A helical minibinder aimed at this site on a CYTH domain-containing protein has to cover exposed nonpolar side chains, spread over several strands and a helix, while accommodating the polar groups that lie among them. Burying the former is generally favorable, but the latter need new partners once water is displaced. Every structure and binding effect described here is predicted by computation, and none has been measured.

Target sequence: MSLEIERKFLLPAYPEQLIREGELVVRSEHAIDQTYLALHEDQELRVRRIEDLRTGEIQFTHTFKRGFGLSREEVEVSISEGLYQQIIGIHQAIPLTKRRVTAEWDKRTVEIDVYDQIDFIVLEVEFSSEEEARSFEPPAWFGPDISTNKEYSNKKVWSDLQHSKKET

Starting binder, 69 residues: SKEEEKFVFSKFHEEILLKLADKILKEYEEDDDEELRKKIKENAEDLLEVIRLYKEAYEKRMRELEEEQ

This is the structural model for those sequences.
């Protein structure tokens, strides 16, 4: 079990100009399909299909996360494609799909999630300690901090995605 | 309670994974393709290993908390 310490921001626009100017350096891009098997209290279970868009390599993971706020405990396990497909086939939920851009800005790694089903963009920054996370002063282009905003929680986003399908 | 939340890989989450393994094994019983049946059985075994790894991480966390007290 490892500790993940992060802050999340509502990125107003994809930062194409910063990329063209070299201030934001893209290191990798992944296509991610993610399905939550359970979201209960502070705990979540999920599976992912992760494709490296540069190499075409695909991996599948099963993840348990626990905690509220900036710091969450995580256990992640690689699984076979066969197991992933059976889980998806049995669970029959709408996967949340996104493109994750991993980049360097100001000697920090940032992750930018561009969703297929959702009109907002999320930027995430990981930290080595809660003290570093709390003292970090983000640049204006990150947008508002949504780290603890319930309207952008995994539970809210997931619930909205599942309910929109049932209307039809 | 706080103690249950702090120390337990939830029985709720374990039950979800065990029910999923059971559903995978039901697909194994219903399929007449021997090669596909083998793959389905391997998938159920892999999911049981995921459960074991989650429980092992819980046990490690419990030992760490005891050392902090």
């Amino acid at each position: 079990m490892s500790l993940e310490i992060e802050r999340k921001f509502l990125l107003p626009a994809y930062p194409e100009q910063l990329i063209r100017e070299g201030e934001l350096v893209v290191r990798s891009e992944h296509a991610i399909d993610q399905t939550y098997l359970a979201l209960h209290e502070d705990q979540e279970l999920r599976v992912r299909r992760i494709e490296d868009l540069r190499t075409g390599e695909i991996q599948f993971t099963h993840t348990f996360k626990r905690g509220f706020g900036l710091s969450r405990e995580e256990v992640e396990v690689s699984i076979s494609e066969g197991l992933y497909q059976q889980i998806i086939g049995i669970h029959q939920a709408i996967p949340l799909t996104k493109r994750r851009v991993t980049a360097e800005w100001d000697k920090r790694t940032v992750e930018i999630d561009v969703y297929d089903q959702i009109d907002f963009i999320v930027l995430e920054v990981e930290f080595s300690s809660e003290e570093e996370a709390r003292s970090f002063e983000p640049p204006a282009w990150f947008g508002p901090d949504i780290s603890t905003n319930k309207e952008y929680s995994n539970k809210k986003v997931w619930s909205d995605l599942q309910h929109s399908k049932k209307e039809t | 309670s706080k103690e249950e939340e702090k120390f337990v890989f939830s029985k709720f989450h374990e039950e979800i994974l065990l029910k999923l393994a059971d559903k995978i094994l039901k697909e194994y019983e219903e399929d007449d393709d021997e090669e596909l049946r083998k793959k389905i059985k391997e998938n159920a075994e892999d999911l049981l290993e995921v459960i074991r790894l989650y429980k092992e991480a819980y046990e490690k966390r419990m030992r760490e908390l005891e050392e902090e007290q």

The binder meets the target mainly through its second and third helices. Each step makes two replacements in the binder and is compared with the baseline, the best design up to that point, which is initially the starting sequence.

## Step 1: positions 27 and 47

Glu27→Lys changes a helix 2 residue that hydrogen-bonds to target Gln86 and touches target Ile90, while Leu47→Phe enlarges a helix 3 residue resting on target Leu83. The pair is predicted to be strongly deleterious. No reliable bound arrangement emerges, so new contacts cannot be assigned. The phenyl ring may crowd the target helix, although its effect is not separated from the charge reversal.

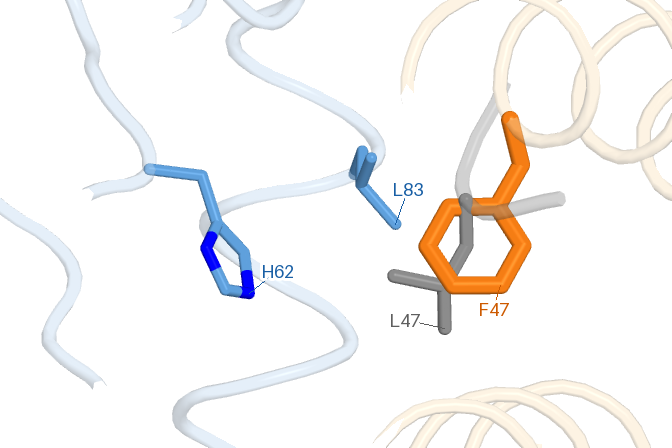
Leu47→Phe, overlaid on the baseline pose near target His62 and Leu83, with the old side chain gray, the new one orange and target residues blue. These views use one predicted model apiece and draw its polar contacts as dashes; the text goes by what most predictions agree on, which may be fewer bonds.

## Step 2: positions 40 and 61

In helix 3, Ile40→Val shortens a side chain touching target Gln86, and Arg61→Glu replaces the salt-bridge partner of target Glu73. The predicted effect is deleterious, and the baseline stands. The variant's placement is uncertain, but repulsion between two neighboring carboxylates is a plausible contributor.

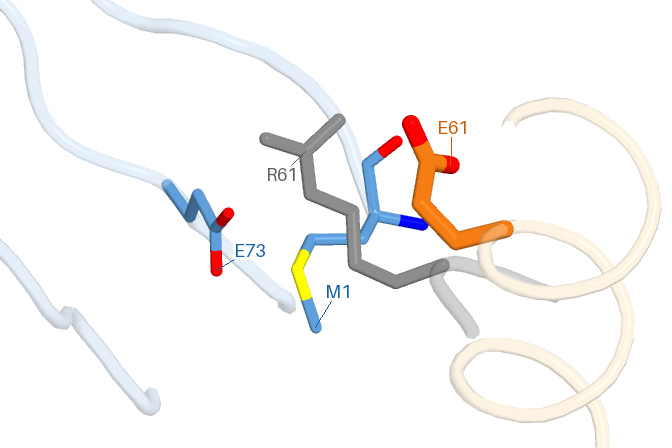
Arg61→Glu with target Met1 and Glu73.

## Step 3: positions 17 and 24

Leu17→Lys and Ile24→Arg both fall in helix 2, where Leu17 lies against target Leu45 and His62, and Ile24 against target Gln86. Together they are predicted to be strongly deleterious. The binder has no dependable pose, perhaps because charges on this nonpolar face are costly to remove from water.

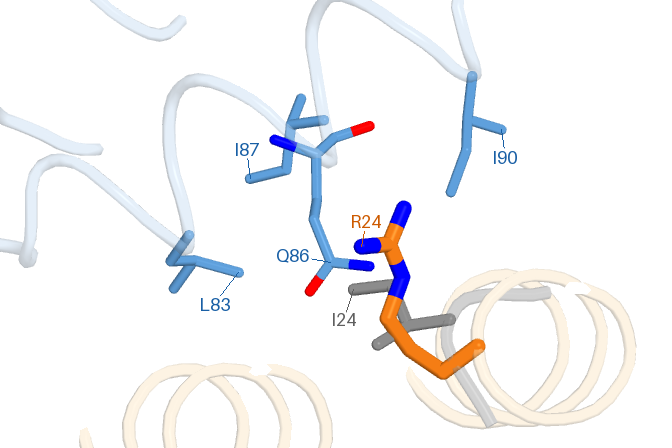
Ile24→Arg, overlaid on the baseline pose, with target Leu83, Gln86, Ile87 and Ile90.

## Step 4: positions 20 and 54

Leu20→Arg replaces a contact with target Ile87 and Ile90, and comes with Tyr54→Thr in helix 3. The tyrosine hydrogen-bonds to the target's His62 side chain and to the backbone of its His62, Thr63 and Phe64, while packing against target His62, Phe64 and Val75. This variant is predicted to be strongly deleterious. Its contacts are unresolved, but threonine is probably too short to reach the strand, and arginine seems ill suited to a pair of isoleucines.

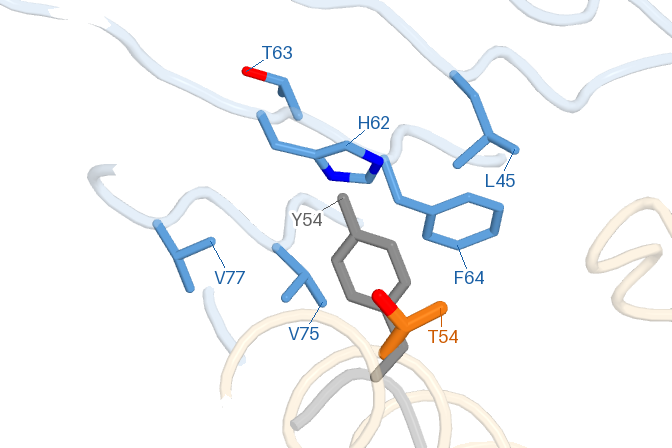
Tyr54→Thr with target His62, Thr63, Phe64 and Val75.

## Step 5: positions 3 and 54

Glu3→Leu alters a helix 1 residue with no persistent target contact, and Tyr54→Phe removes the hydroxyl that bonds to the target strand. The combination is predicted to be deleterious, with no well-defined complex. Because position 3 lies outside the interface, the missing hydroxyl is the likelier cause, suggesting that the ring alone is insufficient.

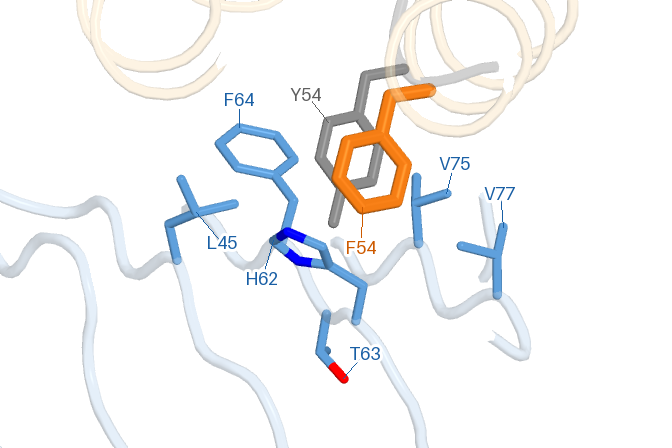
Tyr54→Phe with target His62, Thr63, Phe64 and Val75.

## Step 6: positions 10 and 54

Ser10→Arg changes a loop residue that grazes target Gln43, while Tyr54→Trp puts an indole where the phenol meets target His62 through Phe64. A strongly deleterious effect is predicted, and the binder cannot be placed reliably. Tryptophan is wider and carries its hydrogen-bond donor elsewhere, so it may not reproduce the tyrosine's geometry.

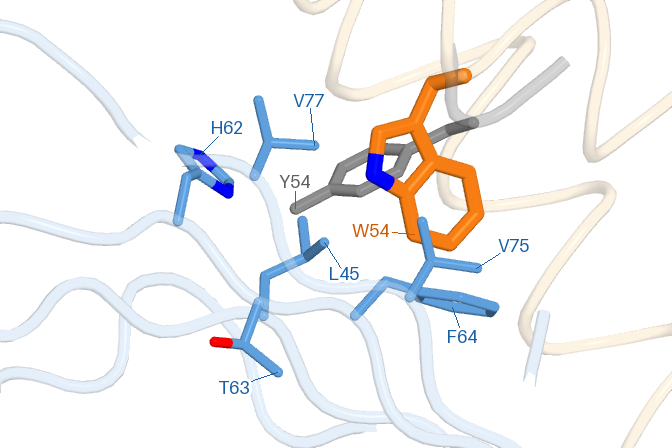
Tyr54→Trp, overlaid on the baseline pose, with target His62, Thr63 and Phe64.

## Step 7: positions 9 and 54

Phe9→Trp enlarges a loop residue lying on target Phe64, and Tyr54→Ile replaces the hydrogen-bonding ring that touches the same residue. The prediction is strongly deleterious, with the binding mode undetermined. Isoleucine's side chain cannot form hydrogen bonds, which may explain part of the loss, though the bulkier loop could also contribute.

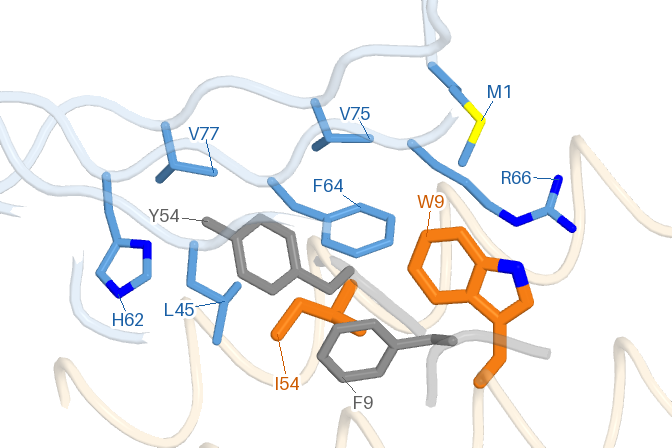
Tyr54→Ile and Phe9→Trp, overlaid on the baseline pose, with target Met1, His62, Phe64 and Arg66.

## Step 8: positions 12 and 43

Phe12→Thr removes a helix 2 ring that touches target His40. Asn43→His replaces a helix 3 amide that hydrogen-bonds to target Gln86 and to the backbone of target Gly82 and Leu83. These replacements are predicted to be strongly deleterious. No trustworthy pose results; reduced packing at position 12 and a poor imidazole fit at the start of the target helix are both possible causes.

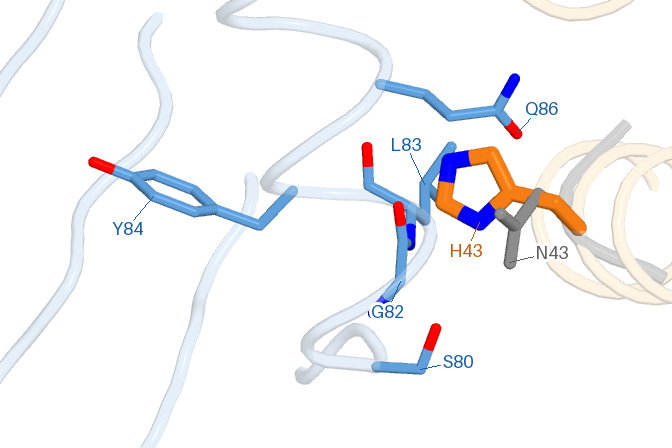
Asn43→His, overlaid on the baseline pose, with target Gly82, Leu83 and Gln86.

## Step 9: positions 5 and 47

Glu5→Asn affects a helix 1 residue in marginal contact with target Glu41, and Leu47→Val shortens the side chain on target Leu83. The modelled outcome is strongly deleterious, leaving no clear interface to inspect. Valine has less reach and a lower helix propensity than leucine. Taken with step 1, this suggests that position 47 is sensitive to shape.

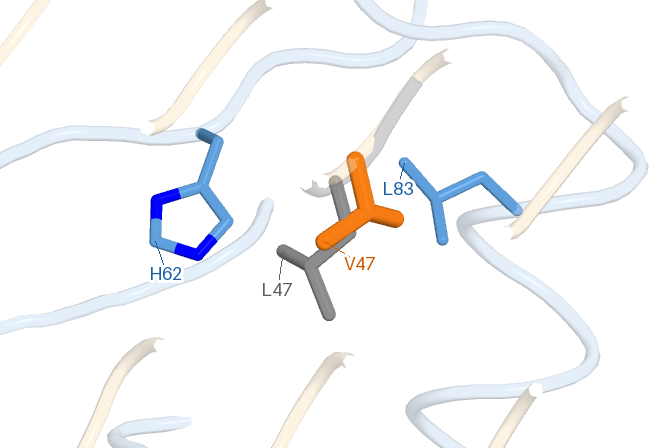
Leu47→Val, overlaid on the baseline pose, with target His62 and Leu83.

## Step 10: positions 43 and 54

Asn43→Tyr and Tyr54→His exchange the side chains that bond to the target backbone, at Gly82 and Leu83 and at His62 through Phe64, respectively. The pair is predicted to be strongly deleterious, so the starting design remains the baseline. The new contacts are unknown, but backbone groups have little freedom to adjust and probably require partners of a particular length.

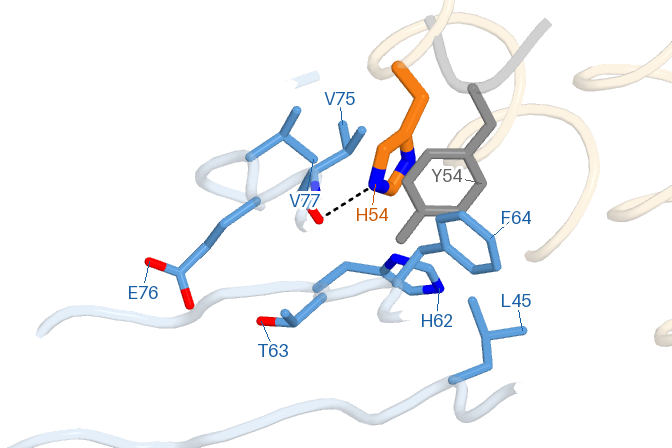
Tyr54→His with target His62, Thr63, Phe64 and Val75.

## Step 11: positions 13 and 53

His13→Ala trims a helix 2 residue that hydrogen-bonds to target Gln43 and touches target Leu45. Leu53→Lys changes a helix 3 contact with target Val77. The variant is predicted to be strongly beneficial and becomes the baseline.

Ala13 sits against target Leu45 and Phe64, and Lys53 still touches target Val77. In the binder's loop, Ser10 now hydrogen-bonds to target Gln43 and meets target Phe64, and the Val8 backbone bonds to target Arg66. Binder Arg61 loses its salt bridge. Removing the polar imidazole may let the loop settle onto the target, although neither replacement is tested alone.

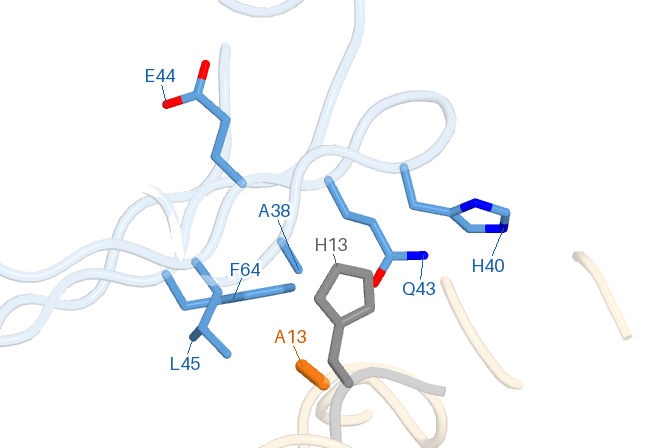
His13→Ala with target Gln43, Leu45 and Phe64.

## Step 12: positions 58 and 61

Tyr58→Gln and Arg61→Val lie late in helix 3. In this baseline, Tyr58 contacts the target's Met1, Phe64, Arg66 and Val75 and hydrogen-bonds to its Glu73, while Arg61 touches target Met1. The change is predicted to be strongly deleterious and is not retained. Gln58 makes no lasting contact, whereas Val61 still reaches target Met1. The binder's Val8 also loses its bond to target Arg66, and Ser10 leaves target Phe64. The missing aromatic ring is the more likely cause.

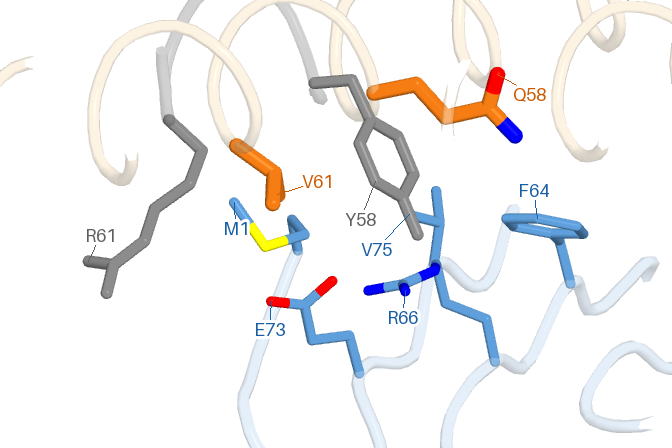
Tyr58→Gln and Arg61→Val with target Met1, Phe64, Arg66, Glu73 and Val75.

## Step 13: positions 12 and 21

Phe12→Trp enlarges the ring on target His40, and Ala21→Leu changes a helix 2 residue with no regular target partner. The predicted effect is beneficial, and both replacements join the baseline. Trp12 spreads across target Ala38, Leu39, His40, Gln43 and Leu45, while Leu21 stays off the interface. Binder Asp46 gains a hydrogen bond to target Ser80 and contact with target Leu83, and binder Leu17 loses target His62. The indole's broader coverage is the likeliest explanation, though Leu21 could act indirectly.

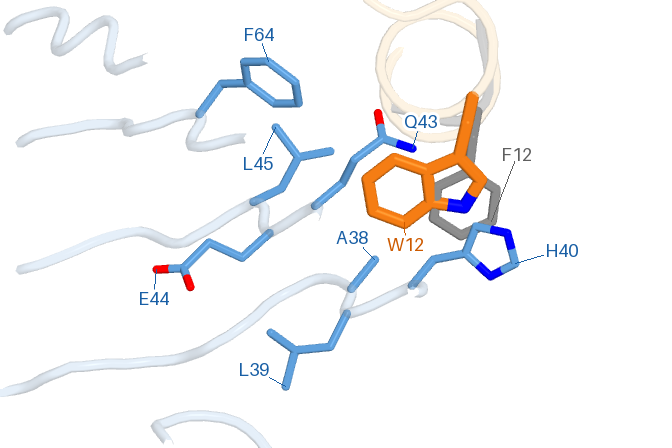
Phe12→Trp with target Ala38, Leu39, His40, Gln43 and Leu45.

## Step 14: positions 6 and 27

Lys6→Asp reverses a helix 1 charge outside the interface, and Glu27→Arg reverses one that hydrogen-bonds to target Gln86. The result is predicted to be neutral, leaving the baseline unchanged. Asp6 finds no steady partner, and Arg27 only brushes target Gln86. That hydrogen bond therefore seems to contribute little, perhaps because water readily substitutes for it.

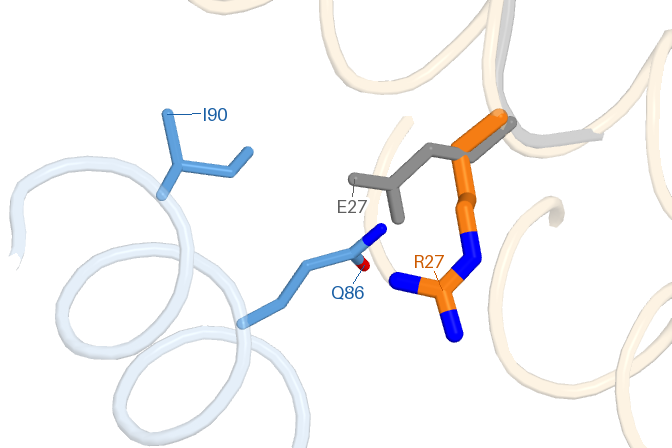
Glu27→Arg with target Gln86 and Ile90.

## Step 15: positions 13 and 27

Ala13→Leu adds bulk against target Leu45 and Phe64, while Glu27→Gln removes the charge from a partner of target Gln86. The prediction is neutral, and neither is carried forward. Leu13 keeps alanine's partners, and Gln27 bonds to target Gln86 and touches target Ile90. Nearby contacts shift, with binder Trp12 gaining target Phe64 as binder Phe9 loses it. Since leucine fits, histidine's apparent drawback here may be polarity or shape more than size.

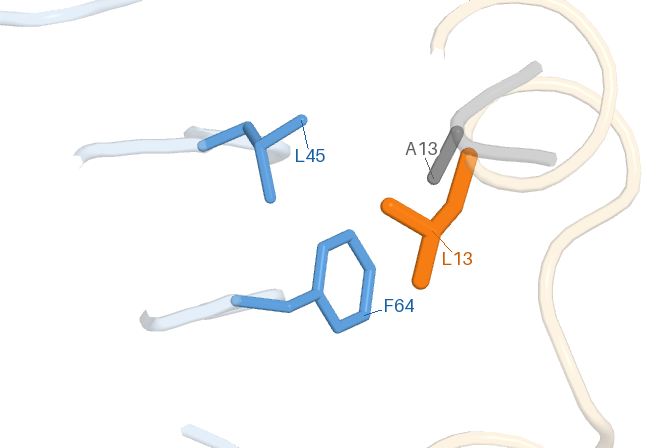
Ala13→Leu with target Leu45 and Phe64.

## Step 16: positions 46 and 54

Asp46→Tyr replaces the helix 3 residue that bonds to target Ser80 and touches target Leu83. Tyr54→Trp replaces the ring engaging target His62 through Phe64, Val75 and Val77. Together they are predicted to be strongly deleterious, and no credible bound geometry is obtained. As in step 6, the indole probably disrupts bonding to the strand, and losing the aspartate may add to the cost.

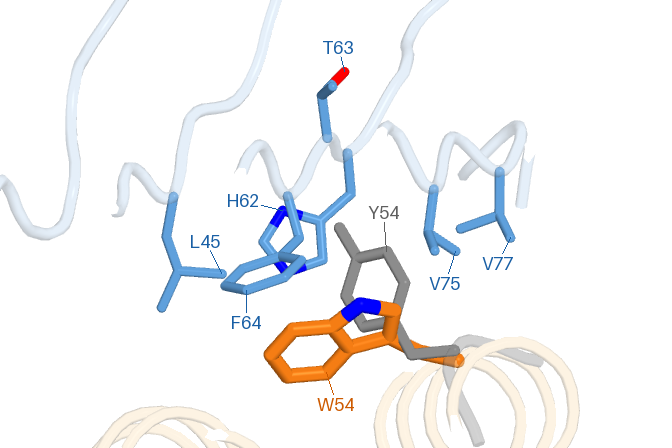
Tyr54→Trp with target His62, Thr63, Phe64, Val75 and Val77.

## Step 17: positions 20 and 23

Leu20→Phe and Lys23→Arg alter helix 2, where both original residues touch target Ile90 and Leu20 also meets target Ile87. The predicted effect is neutral, so the baseline is kept. Phe20 retains both partners and adds target Leu37 and His91, and Arg23 stays on target Ile90. Binder Ala57 loses a backbone hydrogen bond to target Met1. The contacts do not clearly explain why wider packing brings no gain.

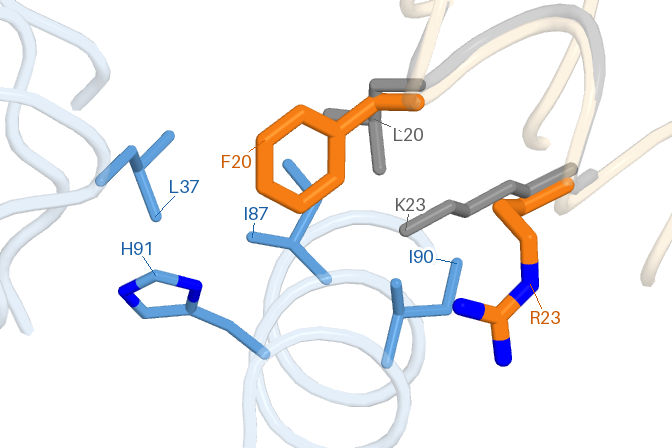
Leu20→Phe and Lys23→Arg with target Leu37, Ile87, Ile90 and His91.

## Preferences of the site

The best design is the step 13 variant, which carries Phe12→Trp, His13→Ala, Ala21→Leu and Leu53→Lys. Relative to the start, this set is predicted to be strongly beneficial.

Final binder: SKEEEKFVFSKWAEEILLKLLDKILKEYEEDDDEELRKKIKENAEDLLEVIRKYKEAYEKRMRELEEEQ

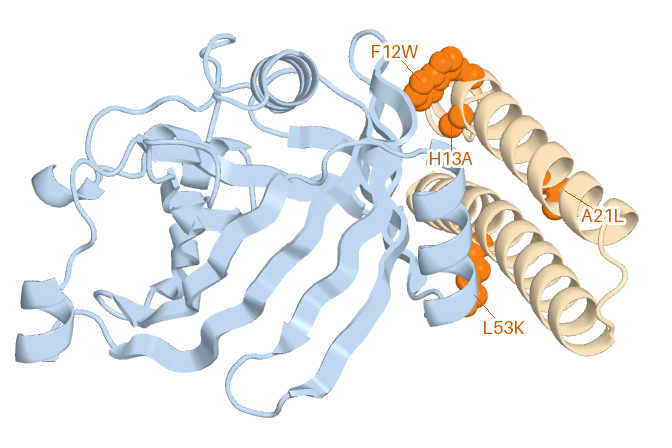
The final complex, with the target pale blue, the binder pale orange and side chains that differ from the start shown as orange spheres.

The predictions favor an interface carried by binder Tyr54, bonded to the target strand at His62 through Phe64, with Tyr58 beside it and Trp12 covering the region around target His40. They also favor a nonpolar residue at binder position 13, either alanine or leucine. Further support appears to come from the binder's Asn43 amide, leucine at 47, and hydrophobic side chains at 17, 20 and 24, with leucine or phenylalanine acceptable at 20. Position 27 tolerates several polar residues.

Because the replacements come in pairs, these individual assignments are inferences. On that basis, the predictions disfavor charges on the nonpolar face of helix 2, an acid facing target Glu73, rings at position 43, reshaping Leu47, and small polar residues at 12 or 58. Most consistently, they disfavor replacing Tyr54, even with another aromatic residue.